Target, a bacterial ABM domain-containing protein: MGTITIFARMSVEPENVPQVKPLAEEGCRAVRDQPGTLTYDWHYSDEHGTLVVLETYADSAAHIAHMQAEGHGEMMGSLMALIGSIEFYVLGEPTADHAAMLSAVPGAQFYSELANK

Starting antibody Fv, heavy and light chains: VH: EVKLEESGGGLVQPGGSMKLSCATSGFNIKFFSMDWVRQSPEKGLEWVAEIEPEFRNLATYYAESVKGRFTISRDDSKRRVYLQMNTLRAEDTGIYYCTGGYKLFGSPIYWGQGTLVTVSA VL: DVVMTQTPLSLPVSLGNQASISCRSSQSLVNLFGDNLLHWYLQKPGQSPKLLIYKASKRESGVPDRFSGSGSGTDFTLKISRVEAEDLGVYFCSQVNHNPMTFGSGTKLEIK

Here is the predicted structure of the unmutated complex.
């Protein structure tokens, strides 16, 4: 199984950024104990009013473990309450069970690998 | 701070109509399922209706006891949920709560304070 | 609909003692992420239900650590290690894994 990459782009009004920042910081702290979470980067643009999150997981099992980690569901629910829109791209070859879980995210789109280095 | 506040309850005669409103603040309901739950001494807590978010095509569901008489709706731009209750019966008497949450990720269900509906001749 | 069976219906207790409340569901409450979607609420007289424990075992913000939840699948328990006067009221379990959400009939915690 190859790596799974998640790219999420969300509109976040500037007044909500102070509430988003603690969620991002806690998420970043939590993944330090997850060896299968290879990247987990949060960026916000004041100019675009947009939050971008880039995540890479060793495989489907690693991302499922990340989603099942204590506090993750609460963080995601709080985050979903603070955004106006979401684009959610799943890159790679998720297992069937993993893809079923991800299909519940609004606007989830799946892209198979075309090439790698 | 998350807050749900119900309004519109009161006294109504059997066969009458009433519209409940739920104002939400401190969160965006755009991606949440929203529900009405009622409470009576005789039946305890009882689910009444659900409306799914727009990305799930605004699907609605009703308890059999209210189907055809009640209509749930939402206005996400105003952050409000509504329950239109028609052909009210004495058994519809109770405290009506607005609830909501993003259930897939295990988020807590948020509850309002409730509004009393009394159906009495 | 998923049936929630809550026992006991009435639980007299002396202050400072432990209380234990059971909730059973007719179907598994484990979702795709492995979470048990079972919540516990306390309703004090004249108030609306307030969330105590979510996802079977997680305390809501501001809930004292004398409250603990446990269980998995279909069998769940709420424990109060040292009951205080402020803990009196009616406790409800609720499942949100299956549509429609359903509730236990409640357990009235009262002073013996």
């Amino acid at each position: 199984m190859g790596t799974i990459t998640i790219f999420a782009r969300m509109s976040v009004e500037p007044e909500n950024v102070p509430q988003v920042k603690p969620l991002a910081e806690e998420g970043c702290r939590a993944v330090r104990d997850q060896p299968g979470t290879l990247t987990y980067d949060w960026h916000y643009s004041d100019e675009h009013g947009t939050l971008v999150v880039l995540e890479t997981y060793a495989d489907s099992a690693a991302h499922i473990a990340h989603m099942q980690a204590e506090g993750h569901g609460e963080m995601m629910g709080s985050l979903m309450a603070l955004i106006g829109s979401i684009e959610f791209y799943v890159l790679g070859e998720p297992t069937a069970d993993h893809a079923a879980m991800l299909s519940a995210v609004p606007g989830a789109q799946f892209y198979s690998e075309l090439a790698n280095k | 701070e998350v807050k749900l506040e119900e309004s519109g309850g009161g006294l109504v005669q059997p066969g009458g109509s009433m519209k409940l409103s739920c104002a939400t603040s401190g969160f965006n309901i755009k991606f949440f399922s929203m529900d009405w739950v009622r409470q009576s001494p005789e039946k305890g807590l009882e689910w009444v209706a659900e409306i799914e978010p727009e990305f799930r095509n605004l699907a609605t569901y009703y308890a059999e006891s209210v189907k055809g008489r009640f209509t749930i709706s939402r206005d996400d731009s105003k952050r409000r949920v509504y329950l239109q209750m028609n052909t009210l019966r004495a058994e519809d008497t109770g405290i009506y709560y607005c609830t909501g949450g993003y259930k897939l990720f295990g988020s807590p269900i948020y509850w309002g304070q409730g509004t009393l509906v009394t159906v009495s001749a | 609909d998923v049936v929630m069976t809550q026992t006991p219906l009435s639980l007299p207790v002396s202050l400072g003692n432990q209380a234990s409340i059971s909730c059973r569901s007719s179907q598994s409450l484990v979702n795709l992420f492995g979470d048990n979607l079972l919540h516990w609420y306390l309703q004090k007289p004249g108030q609306s239900p307030k969330l105590l424990i979510y996802k079977a075992s997680k305390r809501e913000s501001g809930v004292p650590d004398r409250f603990s939840g446990s269980g998995s699948g279909t069998d769940f328990t709420l424990k109060i290690s040292r009951v205080e006067a402020e803990d009196l009221g009616v406790y409800f379990c609720s499942q949100v894994n299956h549509n429609p959400m359903t509730f236990g009939s409640g357990t009235k915690l009262e002073i013996k």

The modelled site spanned target helices carrying M67, G73, E74, M76, M80, A81, M101 and A104, the strand segment G84 to I86, and loop residues I83 and P106. CDR-H1 lay against M80 and the strand, CDR-H2 met P106, and CDR-H3 rested on the helices. On the light chain, CDR-L1 touched target M67 and M101, while Y54 and K55 met target E74. Residues were numbered sequentially along each chain, not by an antibody convention.

All structures and outcomes were computed rather than measured, with each change judged by the quality of its predicted interface.

## Trial 1

The first mutations were heavy P108Y + light G34T. Heavy P108, in CDR-H3, had no consistent target contact, and light G34, in CDR-L1, only grazed target Q68. The pair outperformed the starting design in silico and was kept.

Light T34 packed against Q68, and light K55 and K58 gained packing on target E74, while heavy Y108 made no lasting contact. Threonine may have filled space that glycine left empty, but an indirect effect of the tyrosine was also possible.

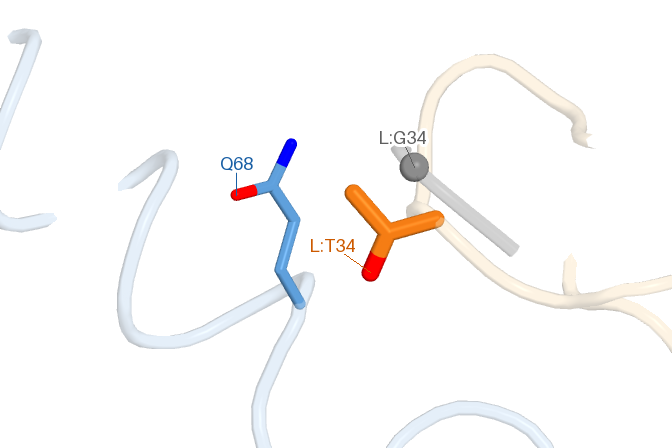
Light G34T beside target Q68, with the old side chain in gray, the new one in orange and target residues in blue. Only one of the repeated predictions is pictured each time, with dashes for its possible hydrogen bonds; some don't hold up in repeat predictions, and the text doesn't count them.

## Trial 2

Heavy F55Y + L104P changed a CDR-H2 residue that rested on target P106 and a CDR-H3 residue that rested on target A104. In silico, this variant outperformed the best design so far and replaced it.

Both new residues kept those partners. Heavy Y102 gained target G77 and heavy F105 gained target V105, although light K58 lost its packing on E74. Proline restricts the backbone and may have settled CDR-H3 against the helices, but the two mutations were not separated.

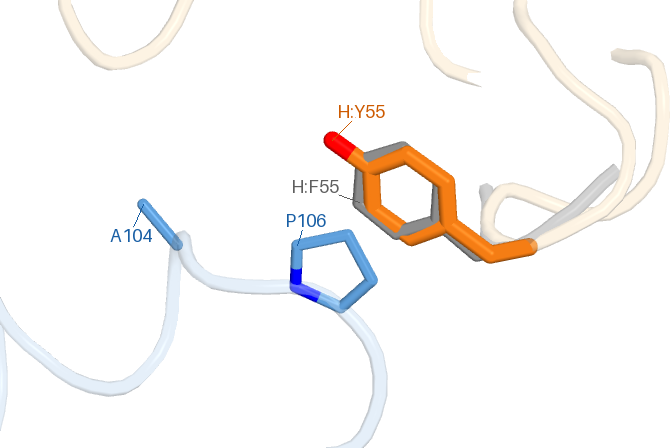
Heavy F55Y with target A104 and P106.

## Trial 3

Heavy N28T + F31L altered CDR-H1. Heavy N28 had hydrogen-bonded to the backbone of target A81 and I83, and heavy F31 had packed against target M80, I83, G84, S85, I86 and P106. The variant underperformed by a wide margin in silico and was discarded.

The complex could not be modelled with confidence. Leucine may have been too small for the patch covered by the ring, and threonine may not have reached the I83 backbone. Either could have contributed.

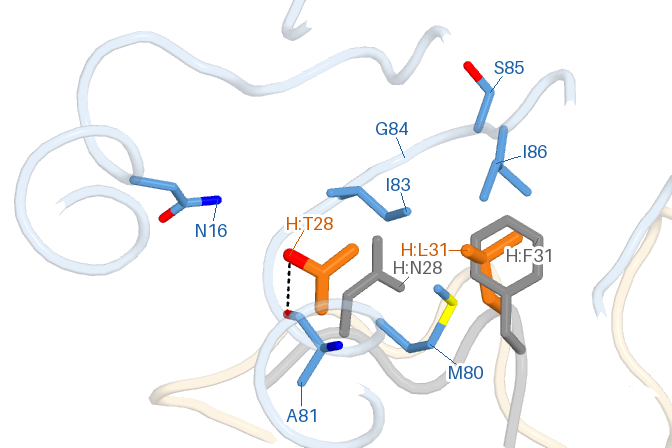
Heavy N28T + F31L with target M80, A81 and I83 to I86.

## Trial 4

Heavy F105N replaced a CDR-H3 ring that lay against target M67, H72, G73, M76 and V105. It severely underperformed the best design so far in silico and was not kept.

No reliable binding arrangement emerged. Because this was a single mutation, it suggested that the largely nonpolar patch needed a bulky hydrophobic partner, which a short polar amide could not provide.

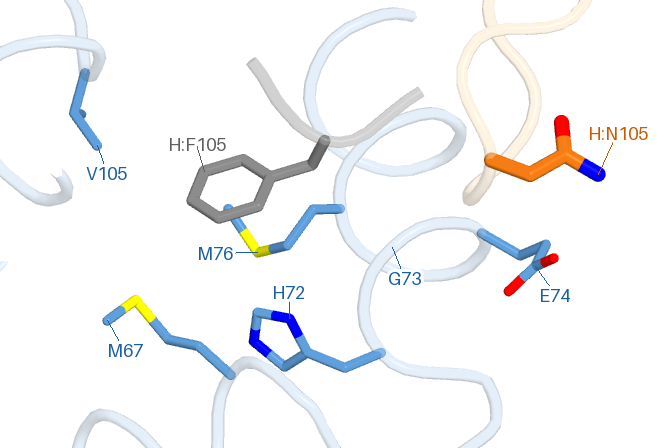
Heavy F105N, overlaid on the earlier design's pose, with target M67, H72, G73, M76 and V105.

## Trial 5

Heavy F31L + Y102D combined changes in CDR-H1 and CDR-H3. Heavy F31 had covered the patch around target M80 and the strand, and heavy Y102 had touched target G77 and M80. In silico the pair underperformed heavily, so it was dropped.

The position of the antibody was again uncertain. Both mutations removed rings from around M80, and aspartate would have brought a charge to a nonpolar surface, but their shares of the loss were unresolved.

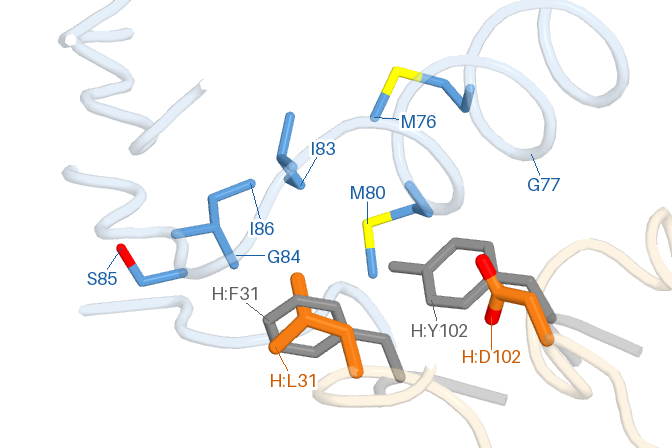
Heavy F31L + Y102D with target G77, M80 and I83 to I86.

## Trial 6

Light L32F enlarged a CDR-L1 residue that had only brushed target Q68 and M101. It performed about as well in silico as the best design so far, which was retained.

The ring packed against target I64 and M101, and the residue's backbone hydrogen-bonded to Q68. The site appeared to have room for a larger side chain without rewarding the added contact.

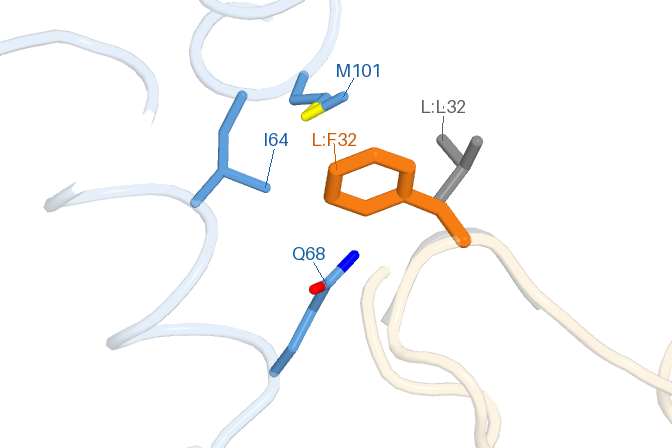
Light L32F with target I64, Q68 and M101.

## Trial 7

Heavy Y55N replaced the CDR-H2 ring resting on target P106. The result in silico was essentially unchanged, and tyrosine stayed.

Asparagine still packed on P106. Heavy Y102 lost target G77 but hydrogen-bonded to the backbone of target A104, while light F33 gained A104 and light K58 regained E74. An aromatic residue therefore seemed dispensable at heavy position 55.

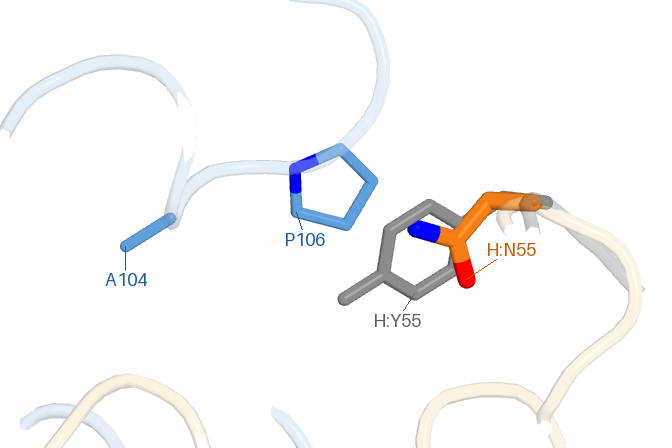
Heavy Y55N with target A104 and P106.

## Trial 8

Heavy Y102F removed the hydroxyl from the ring lying on target G77 and M80. This mutation outperformed the best design so far in silico and was carried forward.

Phenylalanine kept both contacts and also reached target P106. Without its hydroxyl, the ring may have seated more fully on this nonpolar surface in the surrounding sequence of that design.

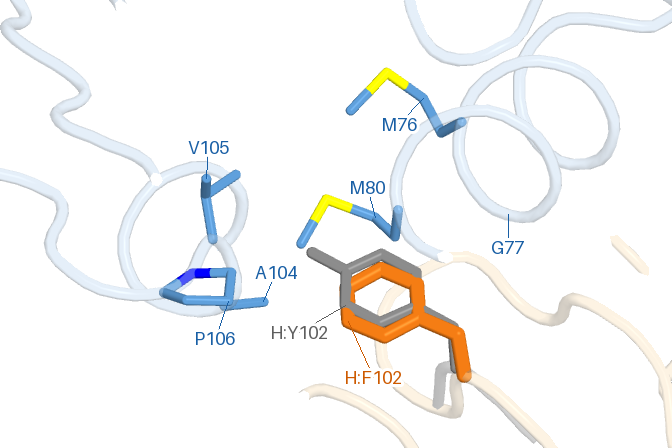
Heavy Y102F with target G77, M80 and P106.

## Trial 9

Heavy F27W enlarged a CDR-H1 ring that packed against target A81. It neither outperformed nor underperformed appreciably in silico and was not adopted here.

Tryptophan touched the same residue and found no new partner, suggesting that its extra bulk was tolerated but added little.

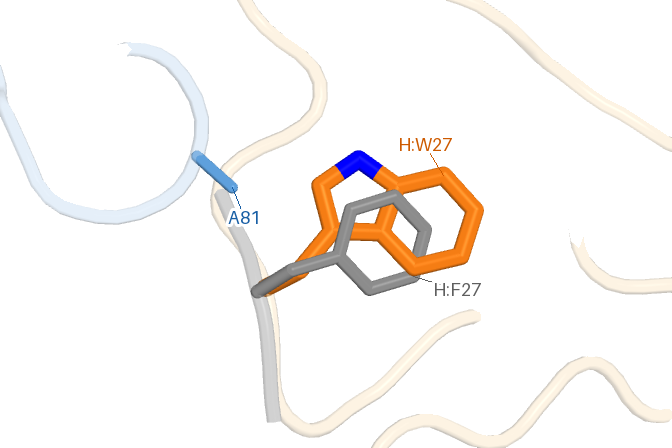
Heavy F27W with target A81.

## Trial 10

This trial combined heavy F27W + G101M + F102Y + light L32V. Heavy F27 had touched target A81, heavy G101 had no regular contact, and heavy F102 had covered target G77, M80 and P106. Light L32 had packed on target M101 and hydrogen-bonded through its backbone to Q68. The combination outperformed the best design so far in silico, and all four mutations were kept.

The mutated positions retained their contacts, heavy M101 made no steady one, and light T34 lost its packing on Q68, so the contacts did not explain the gain. Methionine may have supported CDR-H3 internally, but no mutation could be credited alone. The restored tyrosine now reached P106, showing that the hydroxyl did not preclude that contact.

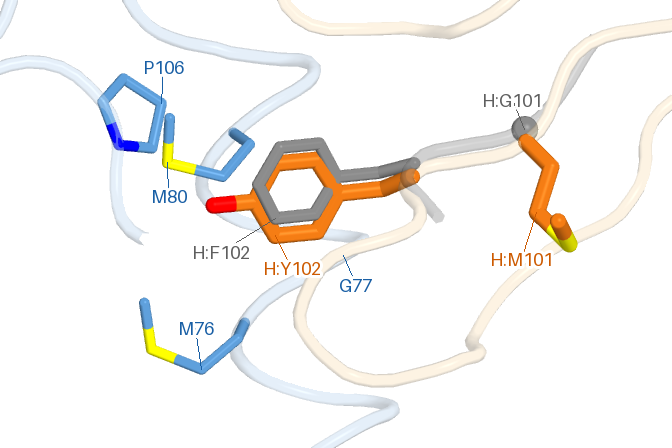
Heavy G101M + F102Y with target M76, G77, M80 and P106.

## Trial 11

Heavy N28R + Y55P changed the residue hydrogen-bonded to the backbone of target A81 and I83, along with the ring on target P106. The variant markedly underperformed in silico and was set aside.

Heavy R28 formed a salt bridge with target E13, kept the backbone bond to A81 and packed on I83 and G84, but the hydrogen bond to I83 disappeared. Heavy R56 gained a bond to the backbone of target A104. Meanwhile, heavy P55 scarcely reached P106, heavy F31 lost P106, and light V32 lost its bond to Q68. The new polar contacts evidently did not compensate, and either the missing asparagine or a proline-distorted CDR-H2 could have been responsible.

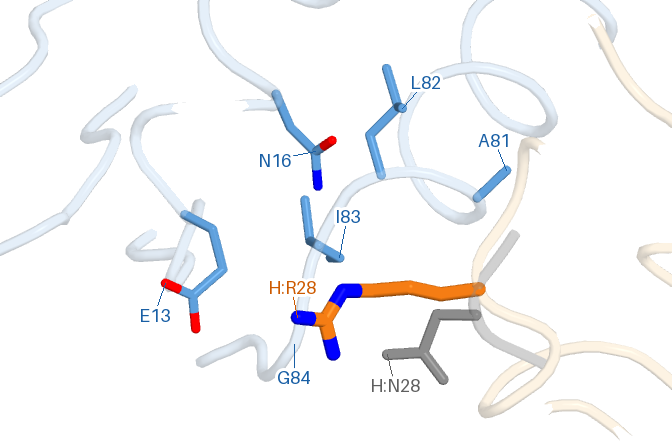
Heavy N28R with target E13, A81, I83 and G84.

## Trial 12

Heavy Y110T changed a residue at the end of CDR-H3 that had no persistent target contact. In silico it outperformed the best design so far and took its place.

Threonine made no lasting contact either, leaving the gain unexplained at the interface. An effect on the base of the loop was one possibility.

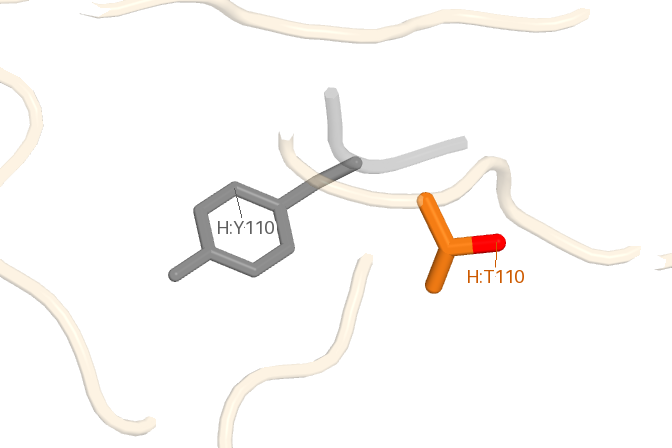
Heavy Y110T, with no target residue close enough to be drawn.

## Trial 13

Heavy F31M substituted a flexible side chain for the ring on target M80, I83 to I86 and P106. It underperformed sharply in silico, and phenylalanine was retained.

Methionine kept M80, S85 and I86 but lost I83, G84 and P106. Together with the two variants containing F31L, this single mutation suggested that hydrophobicity alone was insufficient and that the patch favored a broad, flat ring.

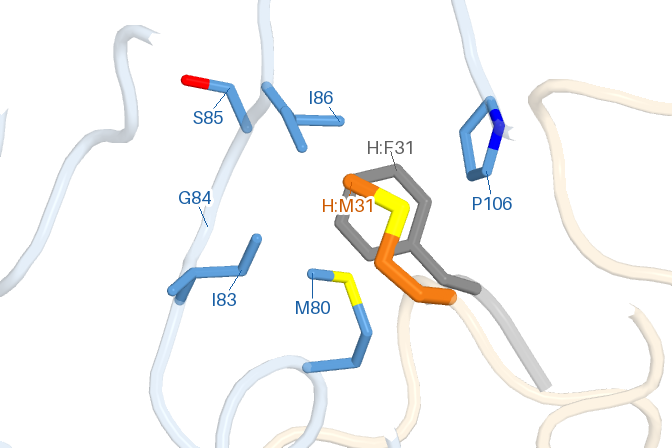
Heavy F31M with target M80, I83 to I86 and P106.

## Trial 14

The next mutations were heavy Y102K + light K58Q. Heavy Y102 had packed on target G77, M80 and P106, and light K58, in CDR-L2, had formed a salt bridge with target E74. This pair greatly underperformed the best design so far in silico and was discarded.

The prediction gave no trustworthy placement. Lysine would have put a charge on a nonpolar patch, while glutamine removed a charge that complemented E74. Both were plausible causes.

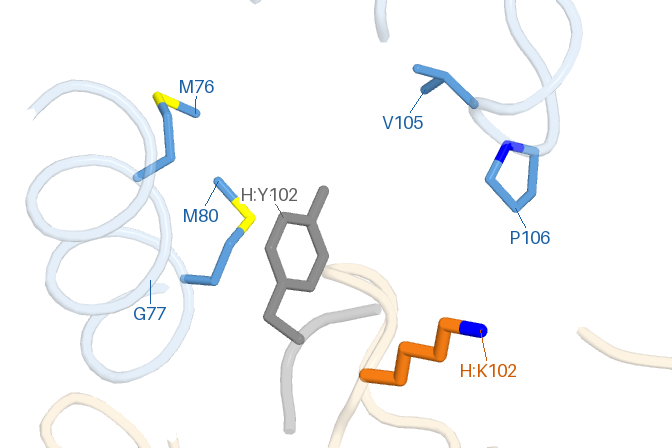
Heavy Y102K with target G77, M80 and P106.

## Trial 15

Heavy Y102N + light F33D replaced two rings. The first had covered target G77, M80 and P106, and the second, in CDR-L1, had covered target M67, Q68 and M101. The variant underperformed by a large margin in silico and was not carried forward.

Heavy N102 only skimmed M80, and light D33 hardly met Q68 and M101. Hydrogen bonds from heavy S107 to the target G73 backbone and from light V32 to Q68 vanished, as did light K55 packing on E74. Small polar residues probably left these methionine-bearing surfaces uncovered, though neither mutation was tested alone.

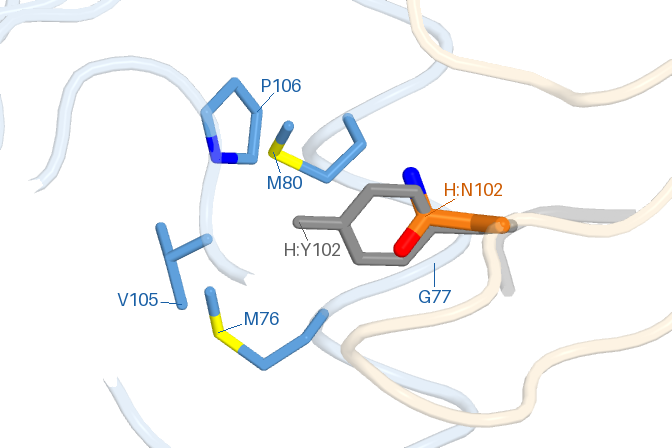
Heavy Y102N with target G77, M80 and P106.

## Trial 16

Heavy P104A changed the CDR-H3 proline that packed on target A104. It underperformed the best design so far in silico, so proline remained.

Alanine preserved that contact, but heavy Y102 lost target P106. Consistent with trial 2, proline may have helped by shaping the loop and positioning its neighbors.

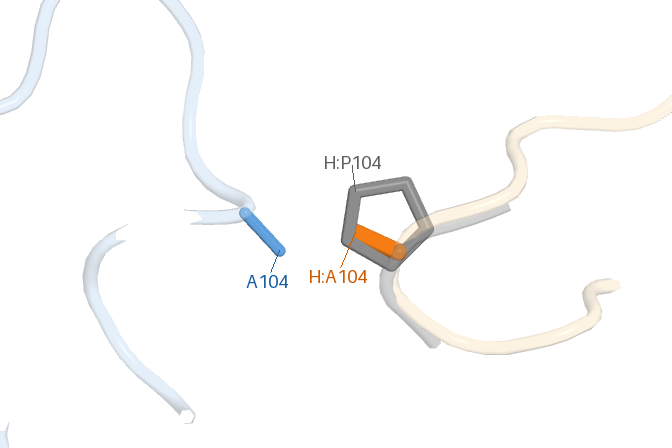
Heavy P104A with target A104.

## Final design

The best design overall came from trial 12. It carried heavy F27W + F55Y + G101M + L104P + P108Y + Y110T and light L32V + G34T. It far outperformed the starting design in silico, and its interface was predicted with confidence.

Final sequence: VH: EVKLEESGGGLVQPGGSMKLSCATSGWNIKFFSMDWVRQSPEKGLEWVAEIEPEYRNLATYYAESVKGRFTISRDDSKRRVYLQMNTLRAEDTGIYYCTGMYKPFGSYITWGQGTLVTVSA VL: DVVMTQTPLSLPVSLGNQASISCRSSQSLVNVFTDNLLHWYLQKPGQSPKLLIYKASKRESGVPDRFSGSGSGTDFTLKISRVEAEDLGVYFCSQVNHNPMTFGSGTKLEIK

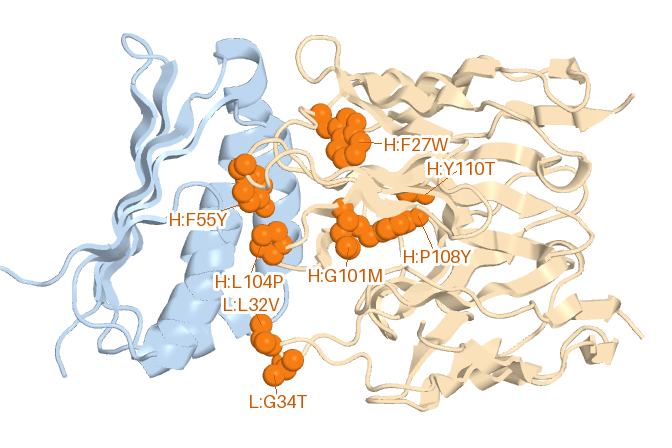
The final complex, with the target in pale blue, the antibody in pale orange and side chains that differ from the start as orange spheres.

The predictions favored aromatic rings on the target's nonpolar patches. The clearest cases were heavy F31, across target M80, the G84 to I86 strand and P106, and heavy F105, against target H72, G73 and M76. Heavy position 102 suited phenylalanine or tyrosine over target G77, M80 and P106, and proline was preferred to alanine at heavy 104. Light F33 on target M67, Q68 and M101 also appeared worth keeping, although it was changed only in combination.

Polar contacts accompanied this packing. Heavy N28, K30 and S107 hydrogen-bonded to the target backbone, and light K55 and K58 paired with target E74, though none was tested alone. Heavy 27, heavy 55 and light 32 tolerated some variation, and several improved designs included changes at CDR-H3 positions without steady target contact.

The predictions disfavored leucine or methionine at heavy 31, asparagine at heavy 105, and every combination that put aspartate, lysine or asparagine at heavy 102 or replaced heavy N28. Overall, they favored flat hydrophobic side chains on well-supported loops, with the backbone hydrogen bonds and the positive charges beside target E74 preserved.